A glutamate sat between a lysine and an arginine on one helix of the target, an acidic spot on an otherwise basic face. The target was a single-stranded DNA-binding protein from Oscillospiraceae, and the binder was a nanobody. All structures and binding effects described here were computed rather than measured, and they may be mistaken.

Target sequence: MNSVNIMGRIATDLTLRPVRSSAGVVLNFRVAVDRYAGGGKVTDFIRCTAWGKTAERICTYLTKGNMIAISGSLTTGEYIDRNNIRRFTTDVFVKDFYFTGDKFRRSNEQNSPVYDDLSDFEEV

Starting nanobody: QVQLVESGGGLVRTGGSLRLSCAASGSDLARALWKWYRQAPGLQREWIATIYVRGQVIYASSVEGRFTGSRENEETVYLYLNNLEPEDTAVYYCEVEDLMLDESYWGQGTQVTVSS

In silico complex, binder last:
Amino acid sequence: MNSVNIMGRIATDLTLRPVRSSAGVVLNFRVAVDRYAGGGKVTDFIRCTAWGKTAERICTYLTKGNMIAISGSLTTGEYIDRNNIRRFTTDVFVKDFYFTGDKFRRSNEQNSPVYDDLSDFEEV
Amino acid sequence: QVQLVESGGGLVRTGGSLRLSCAASGSDLARALWKWYRQAPGLQREWIATIYVRGQVIYASSVEGRFTGSRENEETVYLYLNNLEPEDTAVYYCEVEDLMLDESYWGQGTQVTVSS
């Protein structure tokens, strides 16, 4: 069983990247998730990856600072960096995401979240 | 009900430029995705560009650097075609996609013809 559920605020700008020559896209972003440990608040910045329509929907309806709830799984990877050092990565693969009551706002408006009625947005 | 009209096509010489436009009317399009496609005779329709709500544009490699997409407002997008070659001859189509309803709307297309 490999199942992850997180809820937190989008901590990075959302920039889609193309996948080859197709209309397919990928979105790499981080989610700030608070927890309490050692007598204080600690924020984890969780790496998340979404593809295709899921990536497009996240980027279309949410922005940095919005709350997001994610259901997915952990994925691992590795790469050789510029110093020839093997680096290991762990990402949440986004299967589904959910709105948490924040509203979409244009970038030139107030930066506070506002609830929007997206109750008709359904996952599979 | 969404209605789409492409315009700006025509006949142009090799190396020339055109500006295509896609205008839509109807429902709330503030969050819509806009895509440009083209279809040459006897070939499958080819995706060219996607214009996202916050202004990012992603291009197919075949047109990157020569074509520029932009969003004028919530109801109008442009595609600037530069350094046109005869291989760019096609009917150019605009698609508007509502990601909330998972619905797509298409225009009738505008012909671009590039002569030698």

Numbering runs sequentially along each chain, without an antibody scheme. The glutamate was target Glu56, flanked by Lys53 and Arg57 and followed by Cys59, Thr60 and Tyr61. A neighbouring target loop supplied Leu16, Pro18, Ser22 and Ala23. Each candidate was made from the best design so far, the incumbent, and compared with it.

## Candidate 1

In the presence of Leu33 to Ala in CDR1 and Arg54 to Tyr in CDR2, predicted binding appeared enhanced. Binder Leu33 had rested against target Glu56, whereas alanine made no lasting contact. Arg54 had hydrogen bonded to the backbone of target Leu62, and the tyrosine instead lay against Cys59 and Thr60.

The nanobody shifted. Its Lys35, previously near the like charge of target Lys53, formed a salt bridge with Glu56. Binder Arg31 reached Thr60 and Glu97 settled against Lys53, while Val53 left Thr60 and Leu99 lost side-chain contact with Arg57. Removing a greasy leucine may have opened access to the glutamate, but neither replacement was tested alone. Both were carried forward.

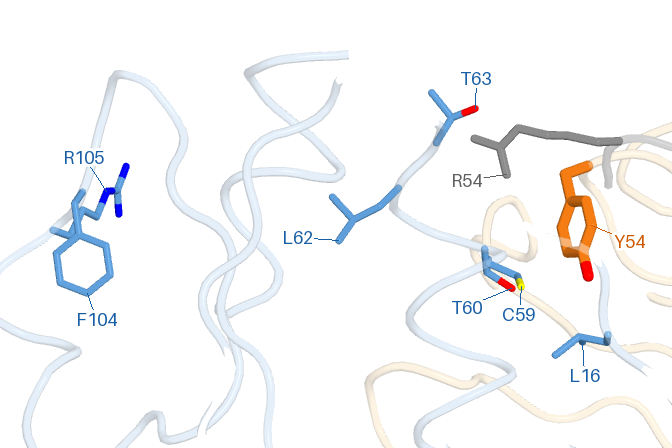
Binder Arg54 to Tyr, with the old side chain gray, the new one orange, and target residues including Cys59, Thr60 and Leu62 blue. In every panel, a dashed line is a polar contact in that particular model; the text follows the consensus of the predictions, so the two can differ.

## Candidate 2

Tried Lys35 to Asn in CDR1; modelled binding dropped sharply. The salt bridge to target Glu56 vanished, and the short, neutral asparagine found no partner. Binder Arg31 also slipped off Thr60, and Glu97 no longer nestled against Lys53. This single replacement suggested that a long, positive side chain reaching Glu56 helped seat the whole interface. The incumbent stayed.

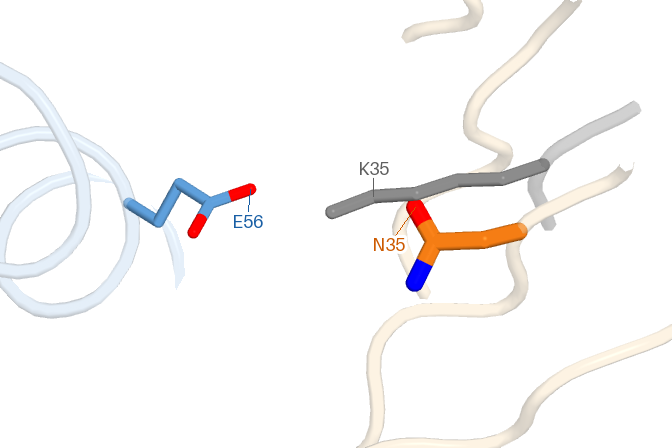
Binder Lys35 to Asn, with target Glu56.

## Candidate 3

Should the binder carry Arg31 to Tyr in CDR1 and Tyr54 to Ile in CDR2, the prediction ran, its affinity would fall. Position 31 still touched target Thr60 and Tyr61, and position 54 still touched Cys59 and Thr60. With the same partners on both sides, the contacts did not explain the loss. Neither replacement was kept.

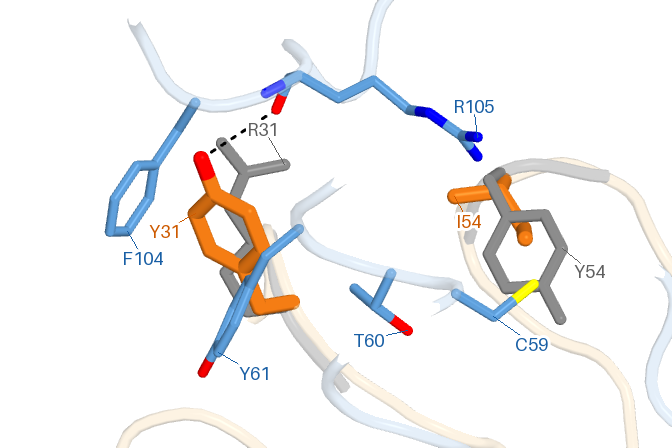
Binder Arg31 to Tyr and Tyr54 to Ile, with target Cys59, Thr60 and Tyr61.

## Candidate 4

The computed guess was that Arg31 to Leu in CDR1 with Tyr59 to Phe in CDR2 weakened binding. Leucine gave up the arginine's contacts with target Thr60 and Tyr61. Binder position 59 only grazed target Pro18 with either ring, and Lys35 picked up a contact with Ala23. Lost reach at position 31 seemed the likelier cause, although the pair could not be separated. The incumbent was retained.

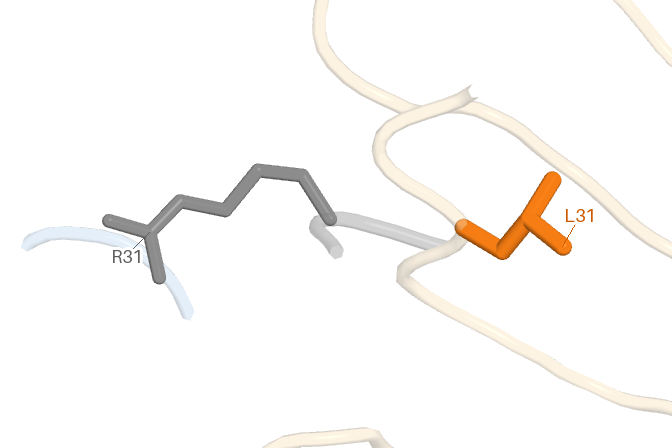
Binder Arg31 to Leu, with no target residue near enough to be drawn.

## Candidate 5

Edited by Tyr52 to Ala in CDR2 and Leu99 to Arg in CDR3, the binder was expected to bind less strongly. Tyr52 had spanned the site, its ring against target Leu16 and Glu56 and its hydroxyl available for the hydrogen bond to that glutamate. Leu99 had lain against Glu56 and Thr60, with a backbone hydrogen bond to Arg57.

The nanobody adopted a different pose, in which Ala52 touched Thr60 and Arg99 lay against target Tyr61 and Phe99. Both positions had abandoned Glu56, and either could have caused the decline. The pair was dropped.

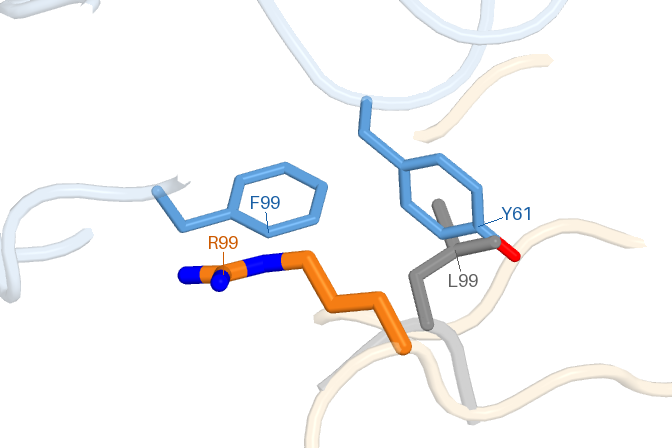
Binder Leu99 to Arg, with target Tyr61 and Phe99.

## Candidate 6

With Glu97 to Asp in CDR3 present, binding appeared enhanced in the prediction. Aspartate kept the salt bridge to target Lys53 and remained near the like charge of Glu56, but no longer pressed against the lysine. No new contact at this position accounted for the gain. A shorter acid may have held the same charge pair with less crowding or less flexibility to lose. Asp97 joined the incumbent.

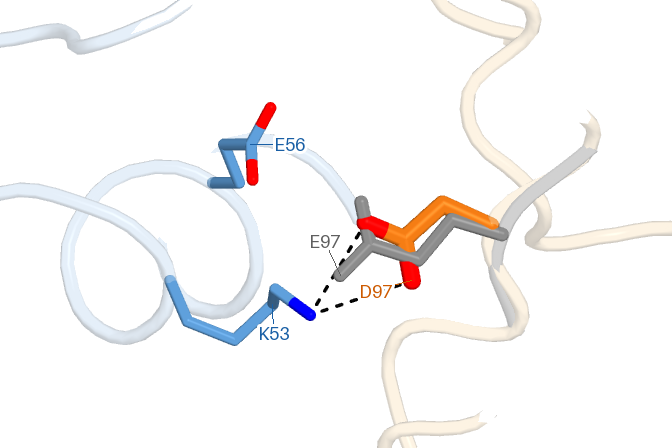
Binder Glu97 to Asp, with target Lys53 and Glu56.

## Candidate 7

Tried Arg31 to Leu in CDR1 with Asp97 to Tyr in CDR3; binding dropped steeply, per model. No reliable arrangement of the complex emerged, so only the former contacts could be read. In the incumbent, Arg31 lay against target Thr60 and Tyr61 and hydrogen bonded to the backbones of Thr60 and Arg105, while Asp97 paired with Lys53. Leucine could not donate those bonds, and tyrosine put neutral bulk where a small acid had been. The two losses may have compounded, and the candidate was set aside.

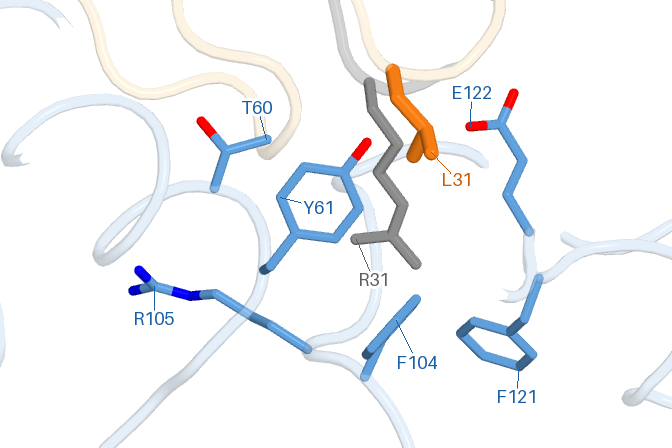
Binder Arg31 to Leu, with target Thr60, Tyr61 and Arg105.

## Candidate 8

Should the binder take Leu99 to His and Asp102 to Glu, both in CDR3, its affinity was predicted to fall. Histidine touched target Glu56 and Arg57, but lost the leucine's contacts with Lys53 and Thr60 and the backbone bond to Arg57. Asp102 had by then been forming a salt bridge with Lys53, and the longer glutamate held no partner. Keeping the charge had not been enough to keep the bridge in this pair. The incumbent stood.

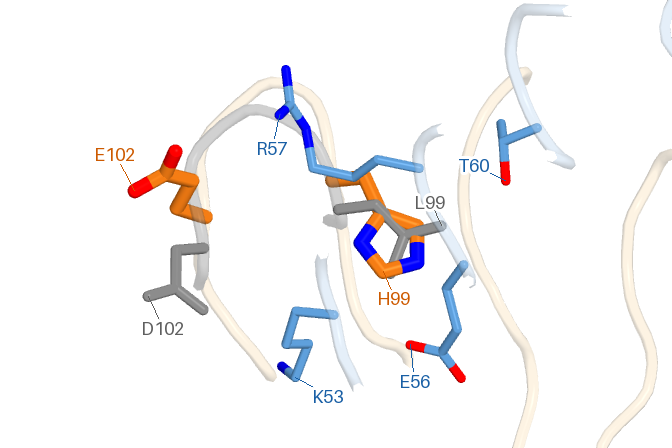
Binder Leu99 to His and Asp102 to Glu, with target Lys53, Glu56, Arg57 and Thr60.

## Candidate 9

The model's guess was that Leu99 to Arg, alone this time, greatly weakened binding. Leucine had fitted among target Lys53, Glu56 and Thr60 while its backbone bonded to Arg57. Arginine reached only Tyr61. The damage spread, as binder Lys35 lost its salt bridge to Glu56, Asp97 moved away from that glutamate, and framework Trp47 left Pro18.

Charged target residues also have nonpolar stems, and these probably suited a compact aliphatic group better than a long cation placed between Lys53 and Arg57. Leu99 was retained.

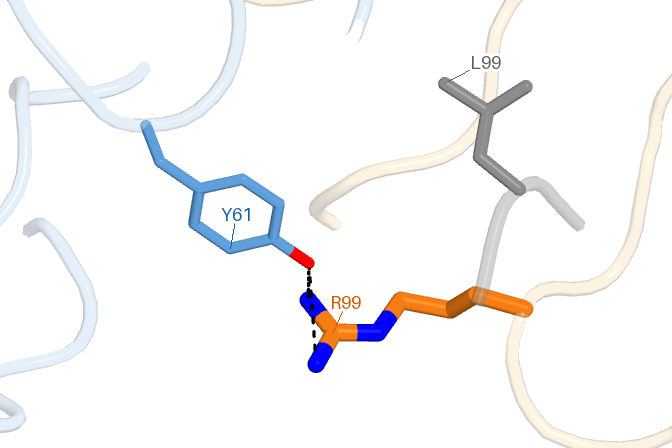
Binder Leu99 to Arg, with target Tyr61.

## Candidate 10

If edited by Tyr54 to Asn in CDR2 and Leu99 to Tyr in CDR3, the binder was expected to bind far less strongly. The prediction could not place it with any certainty. Asparagine removed the broad ring that had covered target Cys59, Thr60 and Arg105, and tyrosine may have been too bulky for the leucine's seat on the helix. Their shares in the loss were unknown, and neither was adopted.

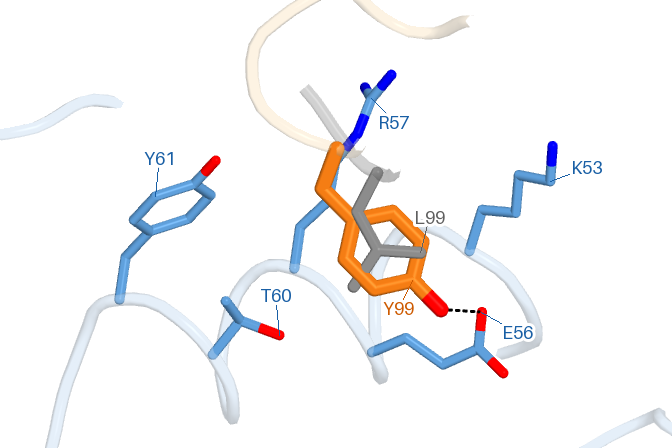
Binder Leu99 to Tyr, with target Lys53, Glu56, Arg57, Thr60 and Tyr61.

## Candidate 11

In the presence of Lys35 to Asn in CDR1 and Met100 to Trp in CDR3, computed binding appeared severely diminished. No dependable complex formed. Lys35 had bridged to target Glu56, and Met100 had leaned on Tyr61. Since Asn35 alone had already been very costly, this result said little about the tryptophan. The incumbent was unchanged.

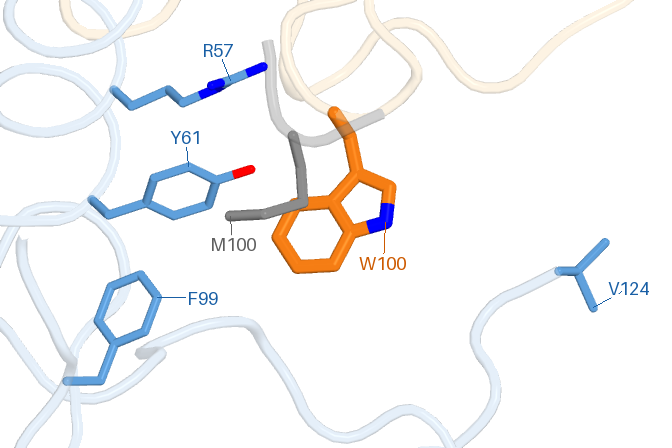
Binder Met100 to Trp, with target Arg57, Tyr61 and Phe99.

## Candidate 12

Tried Lys35 to Trp in CDR1 with Leu99 to Val in CDR3; predicted binding fell heavily. The nanobody's placement was again uncertain. Tryptophan could not reproduce the salt bridge to target Glu56, and valine offered less reach toward Lys53, Glu56 and Thr60. The missing charge was a plausible cause, though this pair alone could not establish it. Both replacements were discarded.

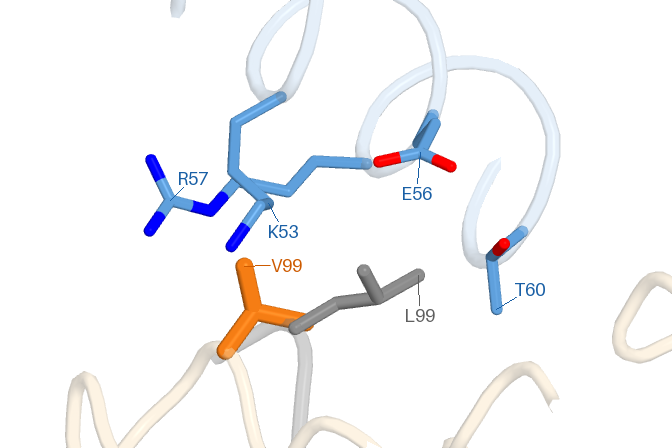
Binder Leu99 to Val, with target Lys53, Glu56, Arg57 and Thr60.

## Candidate 13

Should the binder carry Gln56 to His in CDR2, its modelled affinity would fall. The glutamine had rested on target Leu16 and hydrogen bonded to its backbone, whereas histidine merely brushed it. A backbone hydrogen bond between binder Val53 and target Asn108 also disappeared. The flexible amide apparently met the loop's backbone at a distance and angle that the ring could not match. Gln56 stayed.

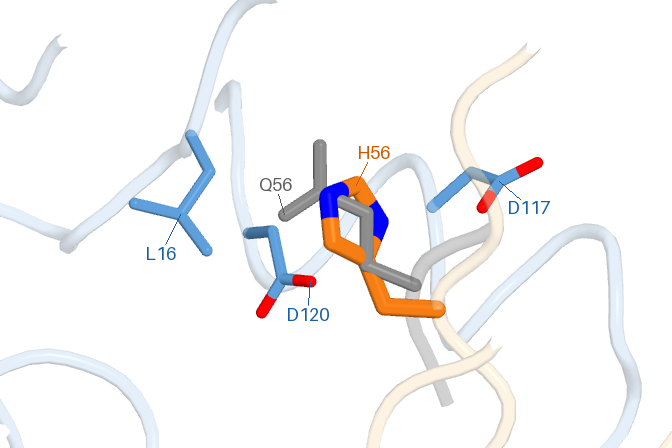
Binder Gln56 to His, with target Leu16, Asp117 and Asp120.

## Candidate 14

The computed guess was that Lys35 to Arg in CDR1 with Leu99 to Val in CDR3 left binding about unchanged. Arginine preserved the salt bridge to target Glu56, though it came near the positive Lys53. Valine kept Thr60 and the backbone bond to Arg57, trading contact with Lys53 and Glu56 for contact with Arg57. Binder Met100 also gained a contact and a backbone hydrogen bond with Arg57.

Valine was therefore tolerable in this company, which pointed to Trp35 as the main trouble in candidate 12. The tie left the incumbent in place.

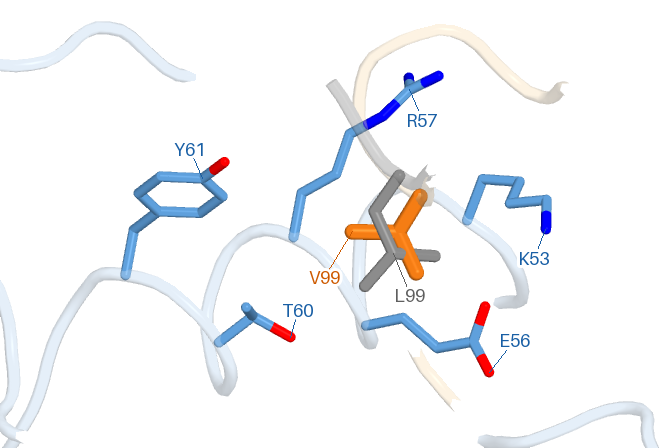
Binder Leu99 to Val, with target Lys53, Glu56, Arg57, Thr60 and Tyr61.

## Candidate 15

Edited by Tyr52 to Phe in CDR2 and Asp102 to Asn in CDR3, the binder was predicted to bind much less strongly. No trustworthy docking resulted. Phenylalanine lacked the hydroxyl for hydrogen bonding to target Glu56, and asparagine lacked the charge for a salt bridge to Lys53. Both replacements nearly preserved shape, so polar chemistry probably mattered at one or both positions. Neither was carried forward.

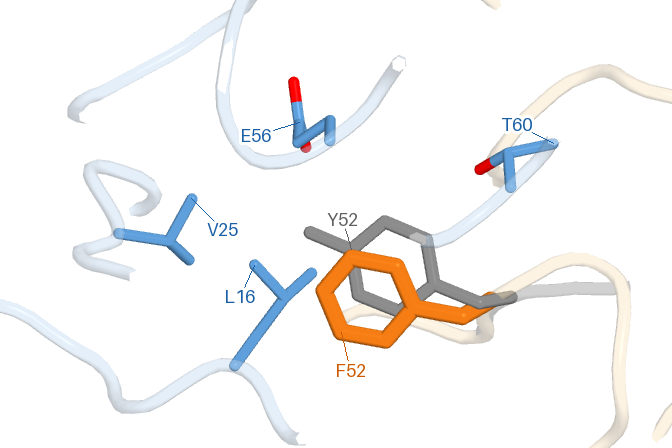
Binder Tyr52 to Phe, with target Leu16, Val25, Glu56 and Thr60.

## Candidate 16

In the presence of Lys35 to Arg in CDR1 and Ile58 to Leu in CDR2, modelled binding appeared enhanced. Arg35 held the salt bridge to target Glu56, this time without the close approach to Lys53. Ile58 had been touching only target Pro18, while leucine covered both Pro18 and Leu16, and binder Trp47 let go of Pro18. Branching farther from the backbone may have suited this nonpolar patch, but the gain belonged to the pair. Both replacements were kept.

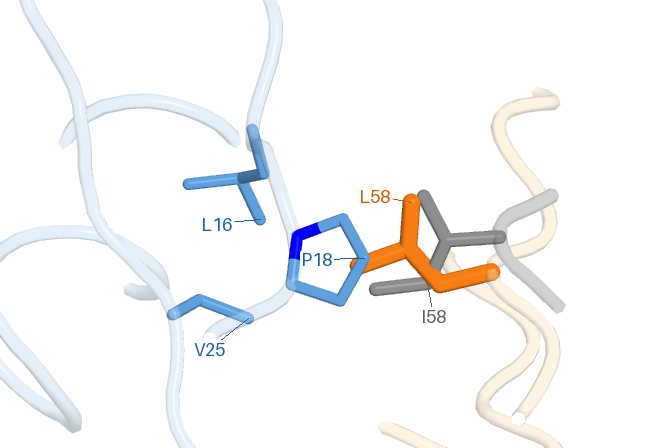
Binder Ile58 to Leu, with target Leu16, Pro18 and Val25.

## The resulting design

Candidate 16 was the overall best, with a confidently modelled interface and predicted binding far better than the start. It carried Leu33 to Ala, Lys35 to Arg, Arg54 to Tyr, Ile58 to Leu and Glu97 to Asp.

Final nanobody: QVQLVESGGGLVRTGGSLRLSCAASGSDLARAAWRWYRQAPGLQREWIATIYVYGQVLYASSVEGRFTGSRENEETVYLYLNNLEPEDTAVYYCEVDDLMLDESYWGQGTQVTVSS

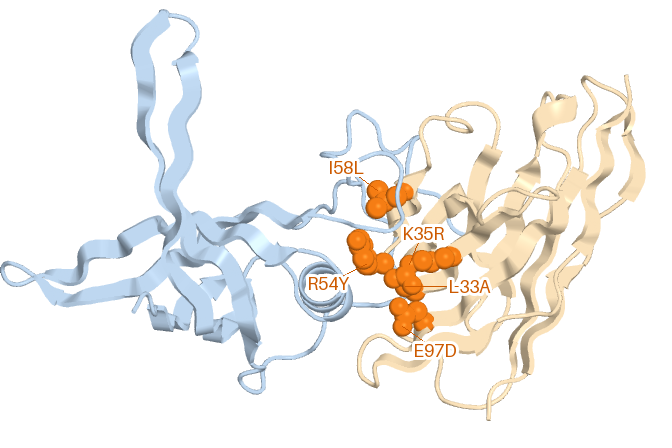
The whole final complex, with the target pale blue, the binder pale orange, and side chains that differ from the start as orange spheres.

## What the target favored

At the helix, the predictions favored lysine or arginine at binder position 35 to pair with target Glu56, with Tyr52 hydrogen bonding to the same residue. Target Lys53 was best met by the short acids Asp97 and Asp102. Position 99 suited a compact aliphatic side chain, leucine or, alongside Arg35, valine. Around target Thr60 and Tyr61, the favored design used Arg31 for backbone hydrogen bonds, Tyr54 for a broad surface and Met100 for nonpolar contact.

At the target's loop, the predictions favored the amide of Gln56 for the Leu16 backbone and, together with Arg35, Leu58 over Leu16 and Pro18. Framework Trp47 and Ser61 met the stretch from Ser21 to Ala23, but were never varied.

The clearest things to avoid, each tested alone, were neutral asparagine at position 35, arginine at 99 and histidine at 56. Paired replacements also argued, less directly, against rings at 35, 97 or 99, and against giving up Arg31, Tyr54, the Tyr52 hydroxyl or Asp102.